Designing a minibinder for a toxin-activating lysine-acyltransferase

The starting design is a helical minibinder of 64 residues, modelled against a toxin-activating lysine-acyltransferase from Ascidiaceihabitans sp.

Target sequence: MGTNKTDVPTSEEFTSTLGKASWLLAQSALHKNMPVSWIEPNIMAPLMFKQLRVFTRGNQPLAFLTWGYVSFAVSERLKHPDYQIALTDWRSGPDVAVVECVSPFVDGEQFKINFLKEVEQAKAARI

Starting binder: MEFKSLAELIKESVENPNSSFLSPKEKEKYKGYSLEELKALEEAMKNGPASSELAKELFKKSFD

Co-folded model of the target and the binder:
Amino acid sequence: MGTNKTDVPTSEEFTSTLGKASWLLAQSALHKNMPVSWIEPNIMAPLMFKQLRVFTRGNQPLAFLTWGYVSFAVSERLKHPDYQIALTDWRSGPDVAVVECVSPFVDGEQFKINFLKEVEQAKAARI
Amino acid sequence: MEFKSLAELIKESVENPNSSFLSPKEKEKYKGYSLEELKALEEAMKNGPASSELAKELFKKSFD
């Protein structure tokens, strides 16, 4: 069962991951007072593409990050602090860009660095 | 069991004024699209310019 290789998360995967991300947002000083509606375009969209990863220690969520496969133009727009990522931006080009990195307990820069190293290793293995 | 398709989420957001999944500009852009057209958009986004090999590798590690 579950032999279909779709990109769509199961209901259990979607709700479990959304719960972990929401709990981490609640622990984050930067995110805890954001409106709940922020989750729709910023968490649900990358979840539907399976472009969100939760980092754990045992069963404890520590951080999550979202990424896009973006064009150069989108990557440049993402550098502007007020830019609102659009649905098609998540799959706009070949380059990986981290969009959100939420790490309330530890330095999130290390999760981002490690993720990007994994991306570079995956690209090198293809060559 | 799958959750909902991305095409279904787009259609629901266009039709619900309280949904924030799409911005107002995006809702206007997709207004009038059939579910079949939205499924074609979904396939284009998922099979588009991103390397399928890279996406498959990162995809394998996306959920516990």

The binder's Leu6, Leu9, Ile10, Phe21, Leu22 and Met45 cover a hydrophobic patch around the target's Met44, Met48, Phe49 and Leu87. Its fourth helix lies across a second surface that includes target Lys50, Tyr69, Val119 and Arg126.

All structures and binding changes here come from a computer model's assessment of each variant's interface, not from measurement. Each trial mutates the template, meaning the best binder so far.

1. Q: Phe21Leu alters a loop residue that touches target Glu40, Met44, Ala45 and Leu87. Is it true, as my colleague thinks, that the variant binds more poorly than the template? A: Yes, predicted binding is far weaker, and the model cannot place the binder reliably. Leucine probably fills this site less well than a flat ring.

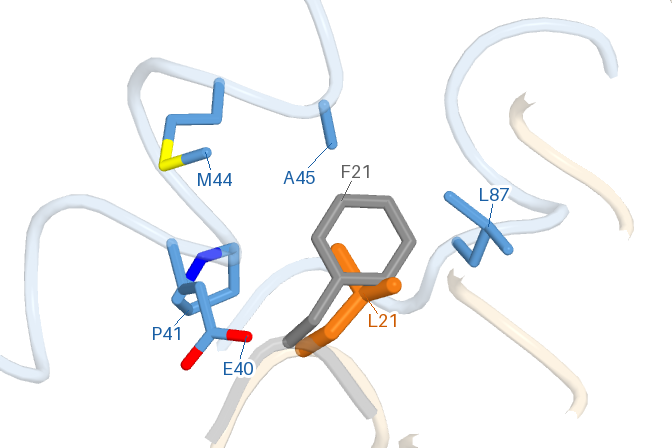
Phe21Leu, with the old side chain gray, the new one orange, and target Glu40, Pro41, Met44, Ala45 and Leu87 blue. These views use one predicted model apiece and draw its polar contacts as dashes; the description keeps to bonds found in a majority of the models.

2. Q: If the template acquires Phe21Tyr, adding a hydroxyl to that same ring, which way would binding move? A: Sharply downward, the model predicts, with no dependable binding position. The hydroxyl may be too polar or too bulky for these hydrophobic surroundings.

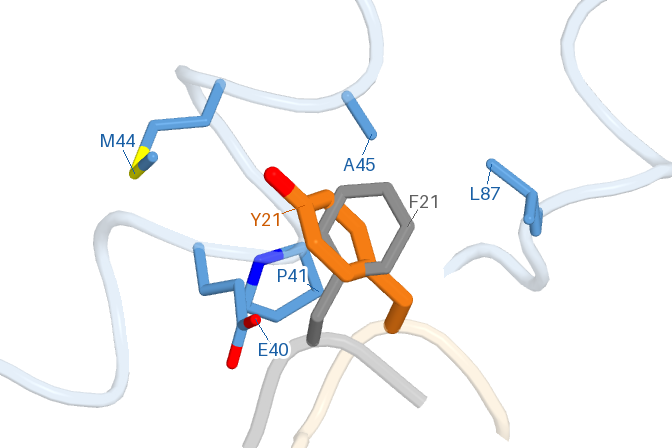
Phe21Tyr beside target Glu40, Met44, Ala45 and Leu87.

3. Q: Binder Leu54, in the fourth helix, rests against target Lys123. Would Leu54Phe be expected to raise or lower binding? A: Lower it greatly, most likely. The modelled complex becomes uncertain, perhaps because a rigid ring crowds the target helix opposite.

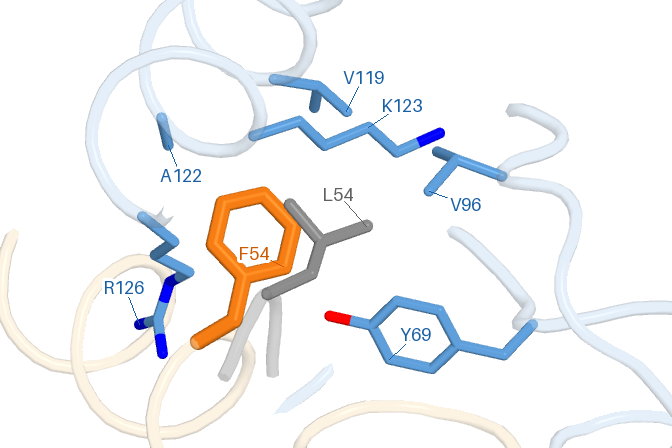
Leu54Phe among target Tyr69, Val119, Lys123 and Arg126.

4. Q: Binder Ile10, in the first helix, touches target Leu87. Is the Ile10Arg variant a tighter or a looser binder? A: Much looser in the prediction, with no convincing placement. A long, charged side chain is probably a poor partner for that leucine.

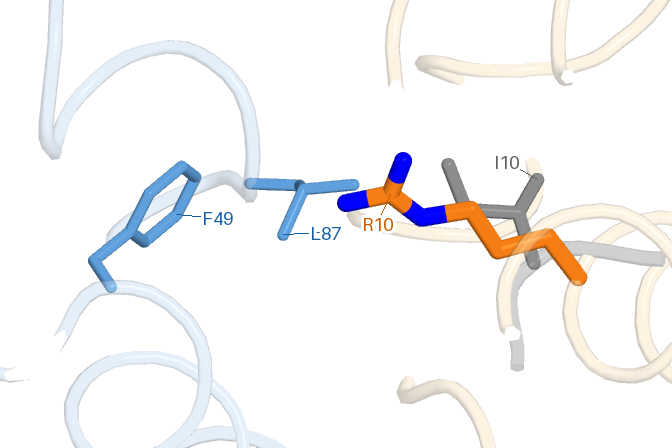
Ile10Arg, laid onto the template's pose, near target Phe49 and Leu87.

5. Q: Phe3Pro replaces a residue in the binder's opening loop that contacts target Phe14. My colleague expects poorer binding; do you agree? A: Yes, computed binding falls steeply, and the binder's position becomes unclear. Proline may offer too little hydrophobic reach while also constraining the backbone.

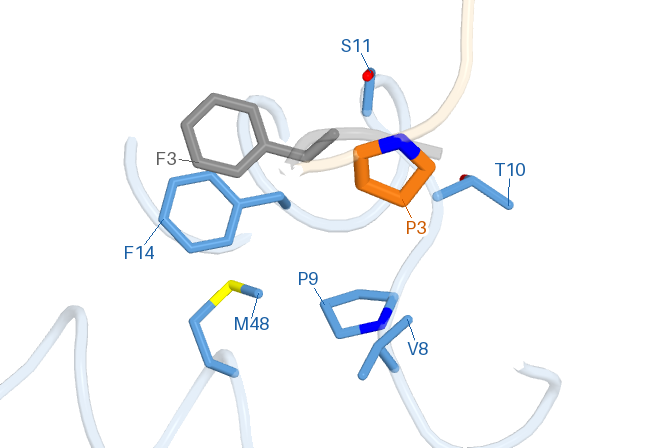
Phe3Pro with target Pro9, Ser11, Phe14 and Met48.

6. Q: Binder Ser20, in a loop, makes a backbone hydrogen bond to target Glu40. With Ser20Thr, where would binding move? A: Probably nowhere; the prediction is about level, so the template keeps serine. Threonine retains that bond, adds another to Glu40, and touches target Ser37 while bonding to its backbone. The contacts do not explain why nothing is gained.

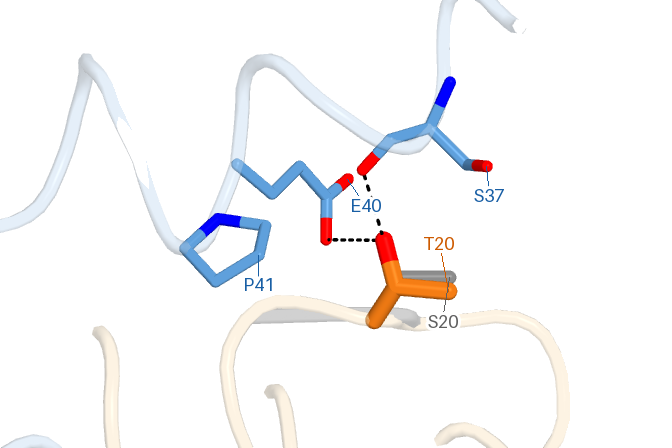
Ser20Thr beside target Ser37, Glu40 and Pro41.

7. Q: Binder Met1 and target Ser11 share a hydrogen bond between their backbones. Should Met1Glu raise or lower binding? A: It is predicted to lower it greatly, leaving no trustworthy arrangement. Glutamate could make the same backbone bond, so that contact does not account for the loss.

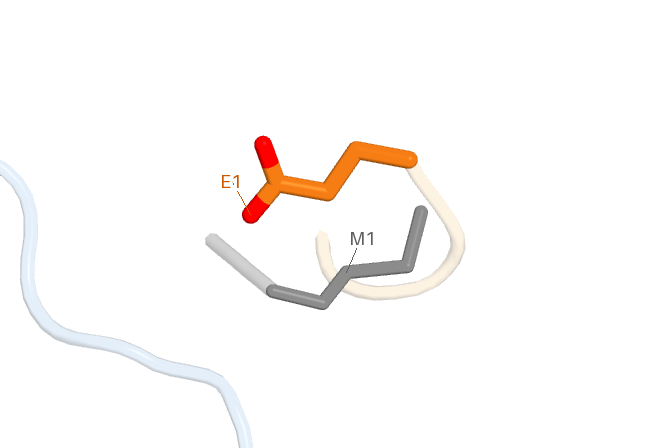
Met1Glu, laid onto the template's pose, with no target residue close enough to draw.

8. Q: Binder Phe59, in the fourth helix, lies against target Lys50. Does Phe59Val give a tighter or a looser binder? A: Tighter, by prediction, and it becomes the template. Valine still touches Lys50, while binder Ser62 now contacts and hydrogen-bonds to target Arg53. The smaller side chain may let the end of the helix settle better.

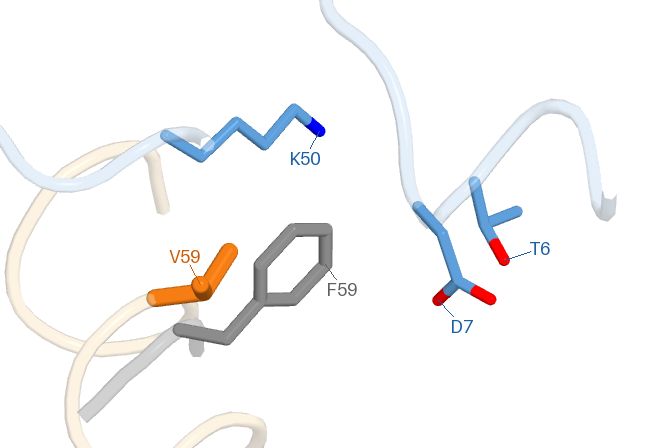
Phe59Val near target Thr6, Asp7 and Lys50.

9. Q: Ser19Tyr changes a loop residue that only grazes target Glu40. Does the variant bind more poorly, as my colleague suspects? A: Yes, far more poorly in the model, which finds no reliable fit. So faint a contact explains little, though a large ring might disturb the loop carrying binder Phe21.

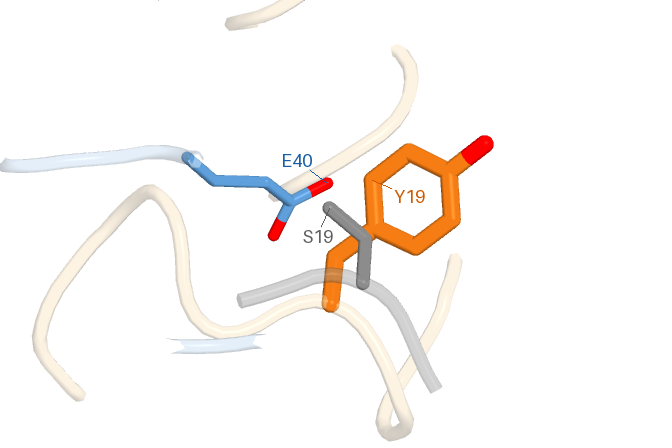
Ser19Tyr next to target Glu40.

10. Q: Binder Phe3 now touches target Ser11 and Phe14. Suppose the template acquires Phe3Lys: which direction would binding take? A: Far downward, as computed, and the docking becomes doubtful. Together with the proline result, this suggests a need for a sizeable hydrophobic side chain.

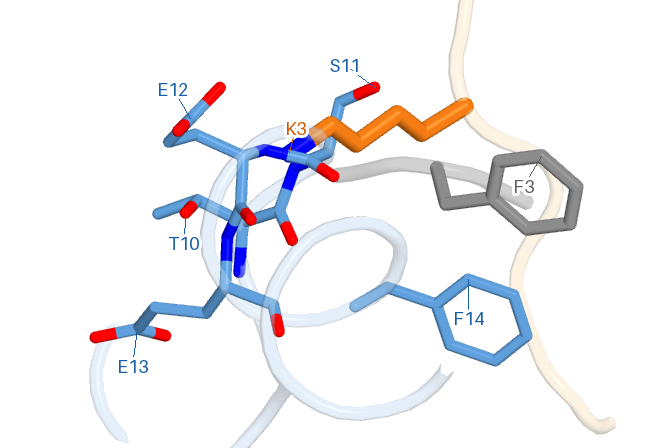
Phe3Lys, laid onto the template's pose, near target Ser11, Glu12, Glu13 and Phe14.

11. Q: Phe21Trp enlarges the ring that meets target Glu40, Met44, Ala45 and Leu87. Would it raise or lower binding? A: The expected result is a large drop. Tryptophan loses Leu87 while keeping the other partners. Binder Met1, Glu2 and Leu6 also lose contacts with target Ser11, Val8 and Met48, respectively, although binder Glu53 gains one with target Arg126. The bigger ring may push the binder's opening segment out of place.

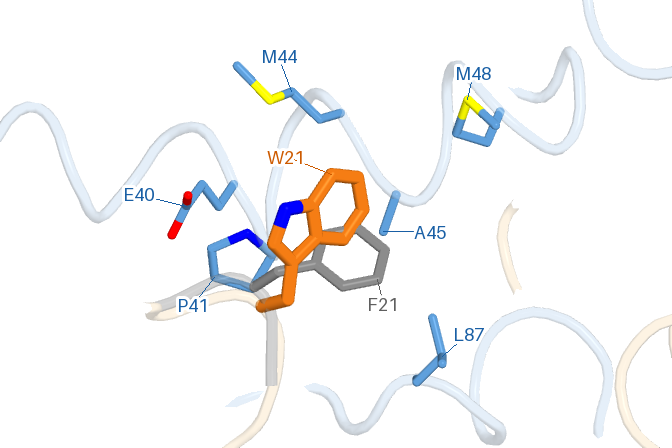
Phe21Trp among target Glu40, Met44, Ala45, Met48 and Leu87.

12. Q: Ser20Tyr replaces the serine whose backbone bonds to target Glu40. Is this variant tighter or looser? A: Far looser, the model suggests, with no well-defined complex. Since threonine is tolerated, the position probably has room only for small side chains.

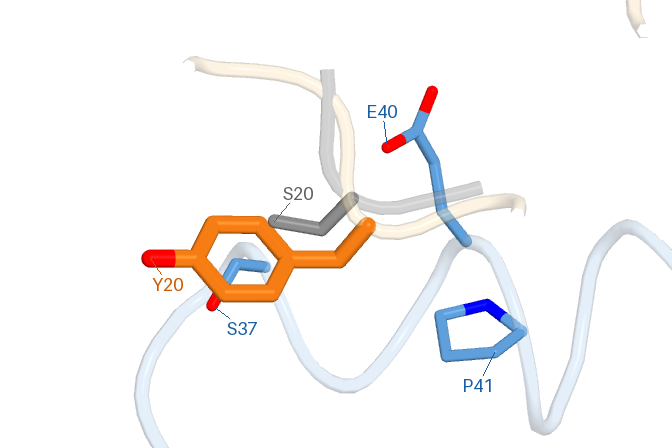
Ser20Tyr beside target Ser37, Glu40 and Pro41.

13. Q: Binder Gly48, in the loop before the fourth helix, has no consistent contact with the target. Is it true, as my colleague thinks, that Gly48Gln weakens binding? A: No, it is predicted to strengthen it, and the mutation is carried forward. Glutamine lies against target Arg91, and this added surface may explain the gain. Binder Glu2 also gains a backbone hydrogen bond to target Ser11, while binder Phe3 and Lys61 stop packing against target Ser11 and Glu118, respectively.

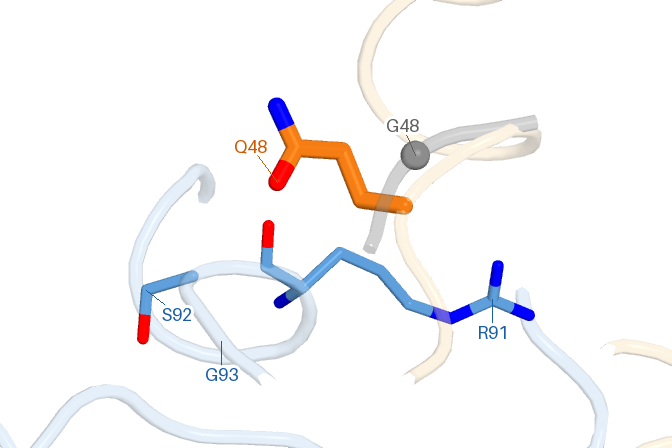
Gly48Gln with target Arg91, Ser92 and Gly93.

14. Q: Binder Glu26, in the second helix, touches target Ala86 and hydrogen-bonds to the backbone of target Leu87. Which way would Glu26Pro move binding? A: Steeply downward in the prediction, with no credible placement. Proline cannot make that side-chain bond and may also distort the helix.

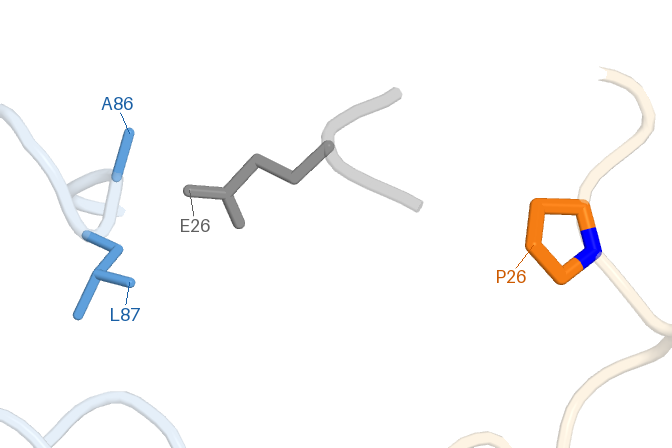
Glu26Pro, laid onto the template's pose, beside target Ala86 and Leu87.

15. Q: Binder Ala55, in the fourth helix, contacts target Tyr69. Would Ala55His be expected to raise or lower binding? A: Raise it, most likely, and it joins the template. Histidine fits against target Gln51 and Tyr69 and hydrogen-bonds to the target's Tyr69, Arg91 and Phe49 backbone. Binder Met45 now reaches Arg91 too, and binder Leu58 adds a backbone bond to target Arg53. The ring seems to engage polar partners that alanine cannot.

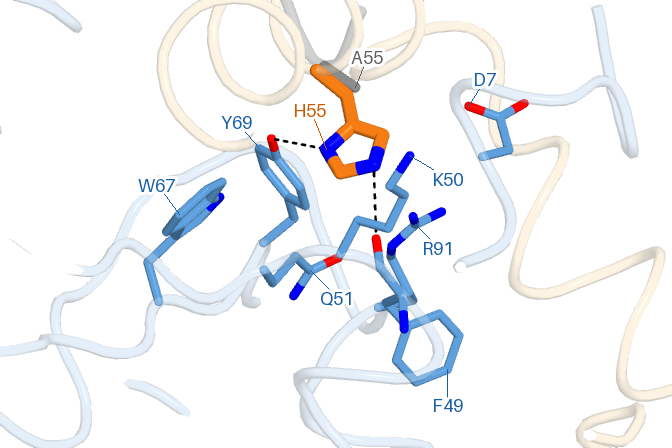
Ala55His among target Phe49, Gln51, Tyr69 and Arg91.

16. Q: Binder Val59 touches target Lys50. Is Val59Phe, which restores the starting residue, tighter or looser in this template? A: Looser, as modelled, so valine stays. The ring still meets Lys50, but binder Leu58 trades target Trp67 and Phe115 for Tyr69, and binder Leu54 picks up target Tyr69 and Ala122. Bulk here probably shifts the helix into a less favorable position.

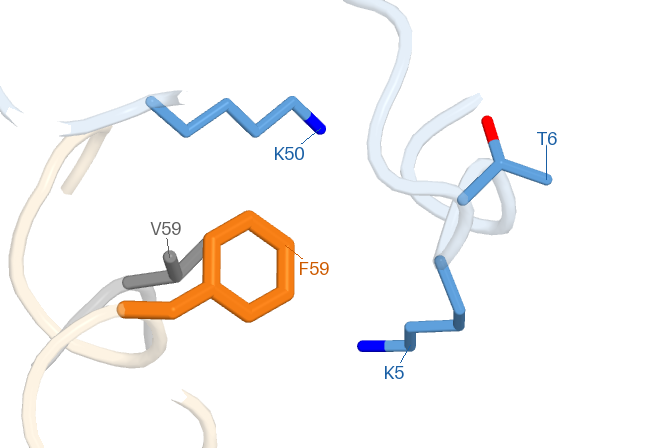
Val59Phe near target Lys5, Thr6 and Lys50.

17. Q: Binder Phe3 rests on target Phe14, and my colleague thinks Phe3Ile would bind more poorly. What is your opinion? A: Predicted binding is comparable, and the template is unchanged. Isoleucine touches target Pro9, Ser11, Phe14 and Met48, while binder Met1 loses its bond to Ser11 and binder Glu2 leaves target Val8. The gains and losses may cancel, and an aromatic ring appears unnecessary.

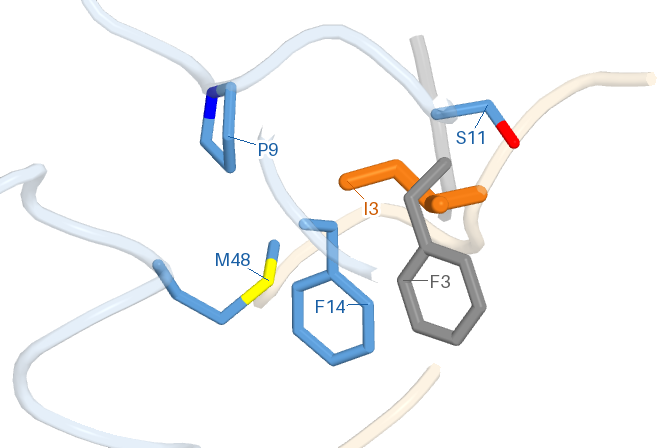
Phe3Ile with target Pro9, Ser11, Phe14 and Met48.

18. Q: Phe21Gln puts an amide where the ring meets target Glu40, Met44, Ala45 and Leu87. Where would binding go? A: Far downward, according to the model, which no longer positions the binder with any certainty. A flexible, polar side chain probably supplies neither the shape nor the hydrophobic surface this site favors.

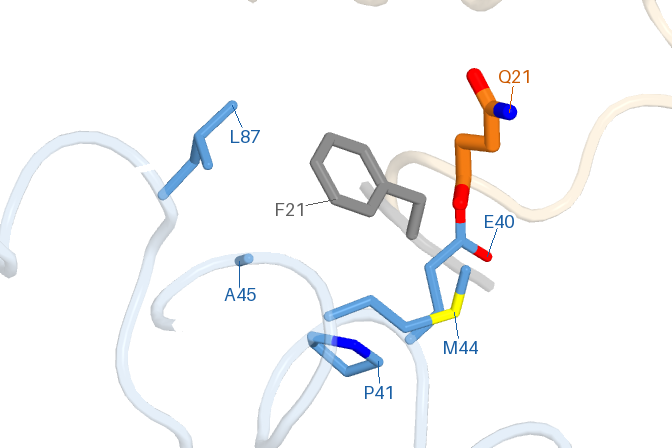
Phe21Gln beside target Glu40, Met44, Ala45 and Leu87.

The best design carries Gly48Gln, Ala55His and Phe59Val. It is predicted to bind far better than the starting design, and its interface is modelled with confidence.

Final binder: MEFKSLAELIKESVENPNSSFLSPKEKEKYKGYSLEELKALEEAMKNQPASSELHKELVKKSFD

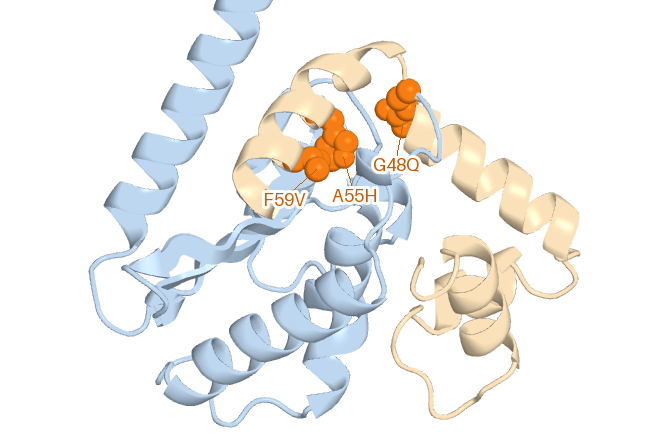
The whole final complex, with the target pale blue, the binder pale orange, and binder Gln48, His55 and Val59 as orange spheres.

On the target's hydrophobic patch, the predictions favor closely fitted, nonpolar side chains. Binder position 21 prefers phenylalanine to leucine, tyrosine, tryptophan or glutamine, and position 3 accepts phenylalanine or isoleucine against target Phe14. Around target Leu87, the predictions favor keeping the binder's hydrophobic Ile10 and hydrogen-bonding Glu26.

In and beside the binder's fourth helix, they favor glutamine at 48 against target Arg91, histidine at 55 bonding to target Tyr69 and Arg91, and a compact valine at 59 beside target Lys50. The binder changes to avoid are aromatic bulk at 19, 20, 54 and 59, proline at 3 and 26, positive charge at 3 and 10, and glutamate at 1.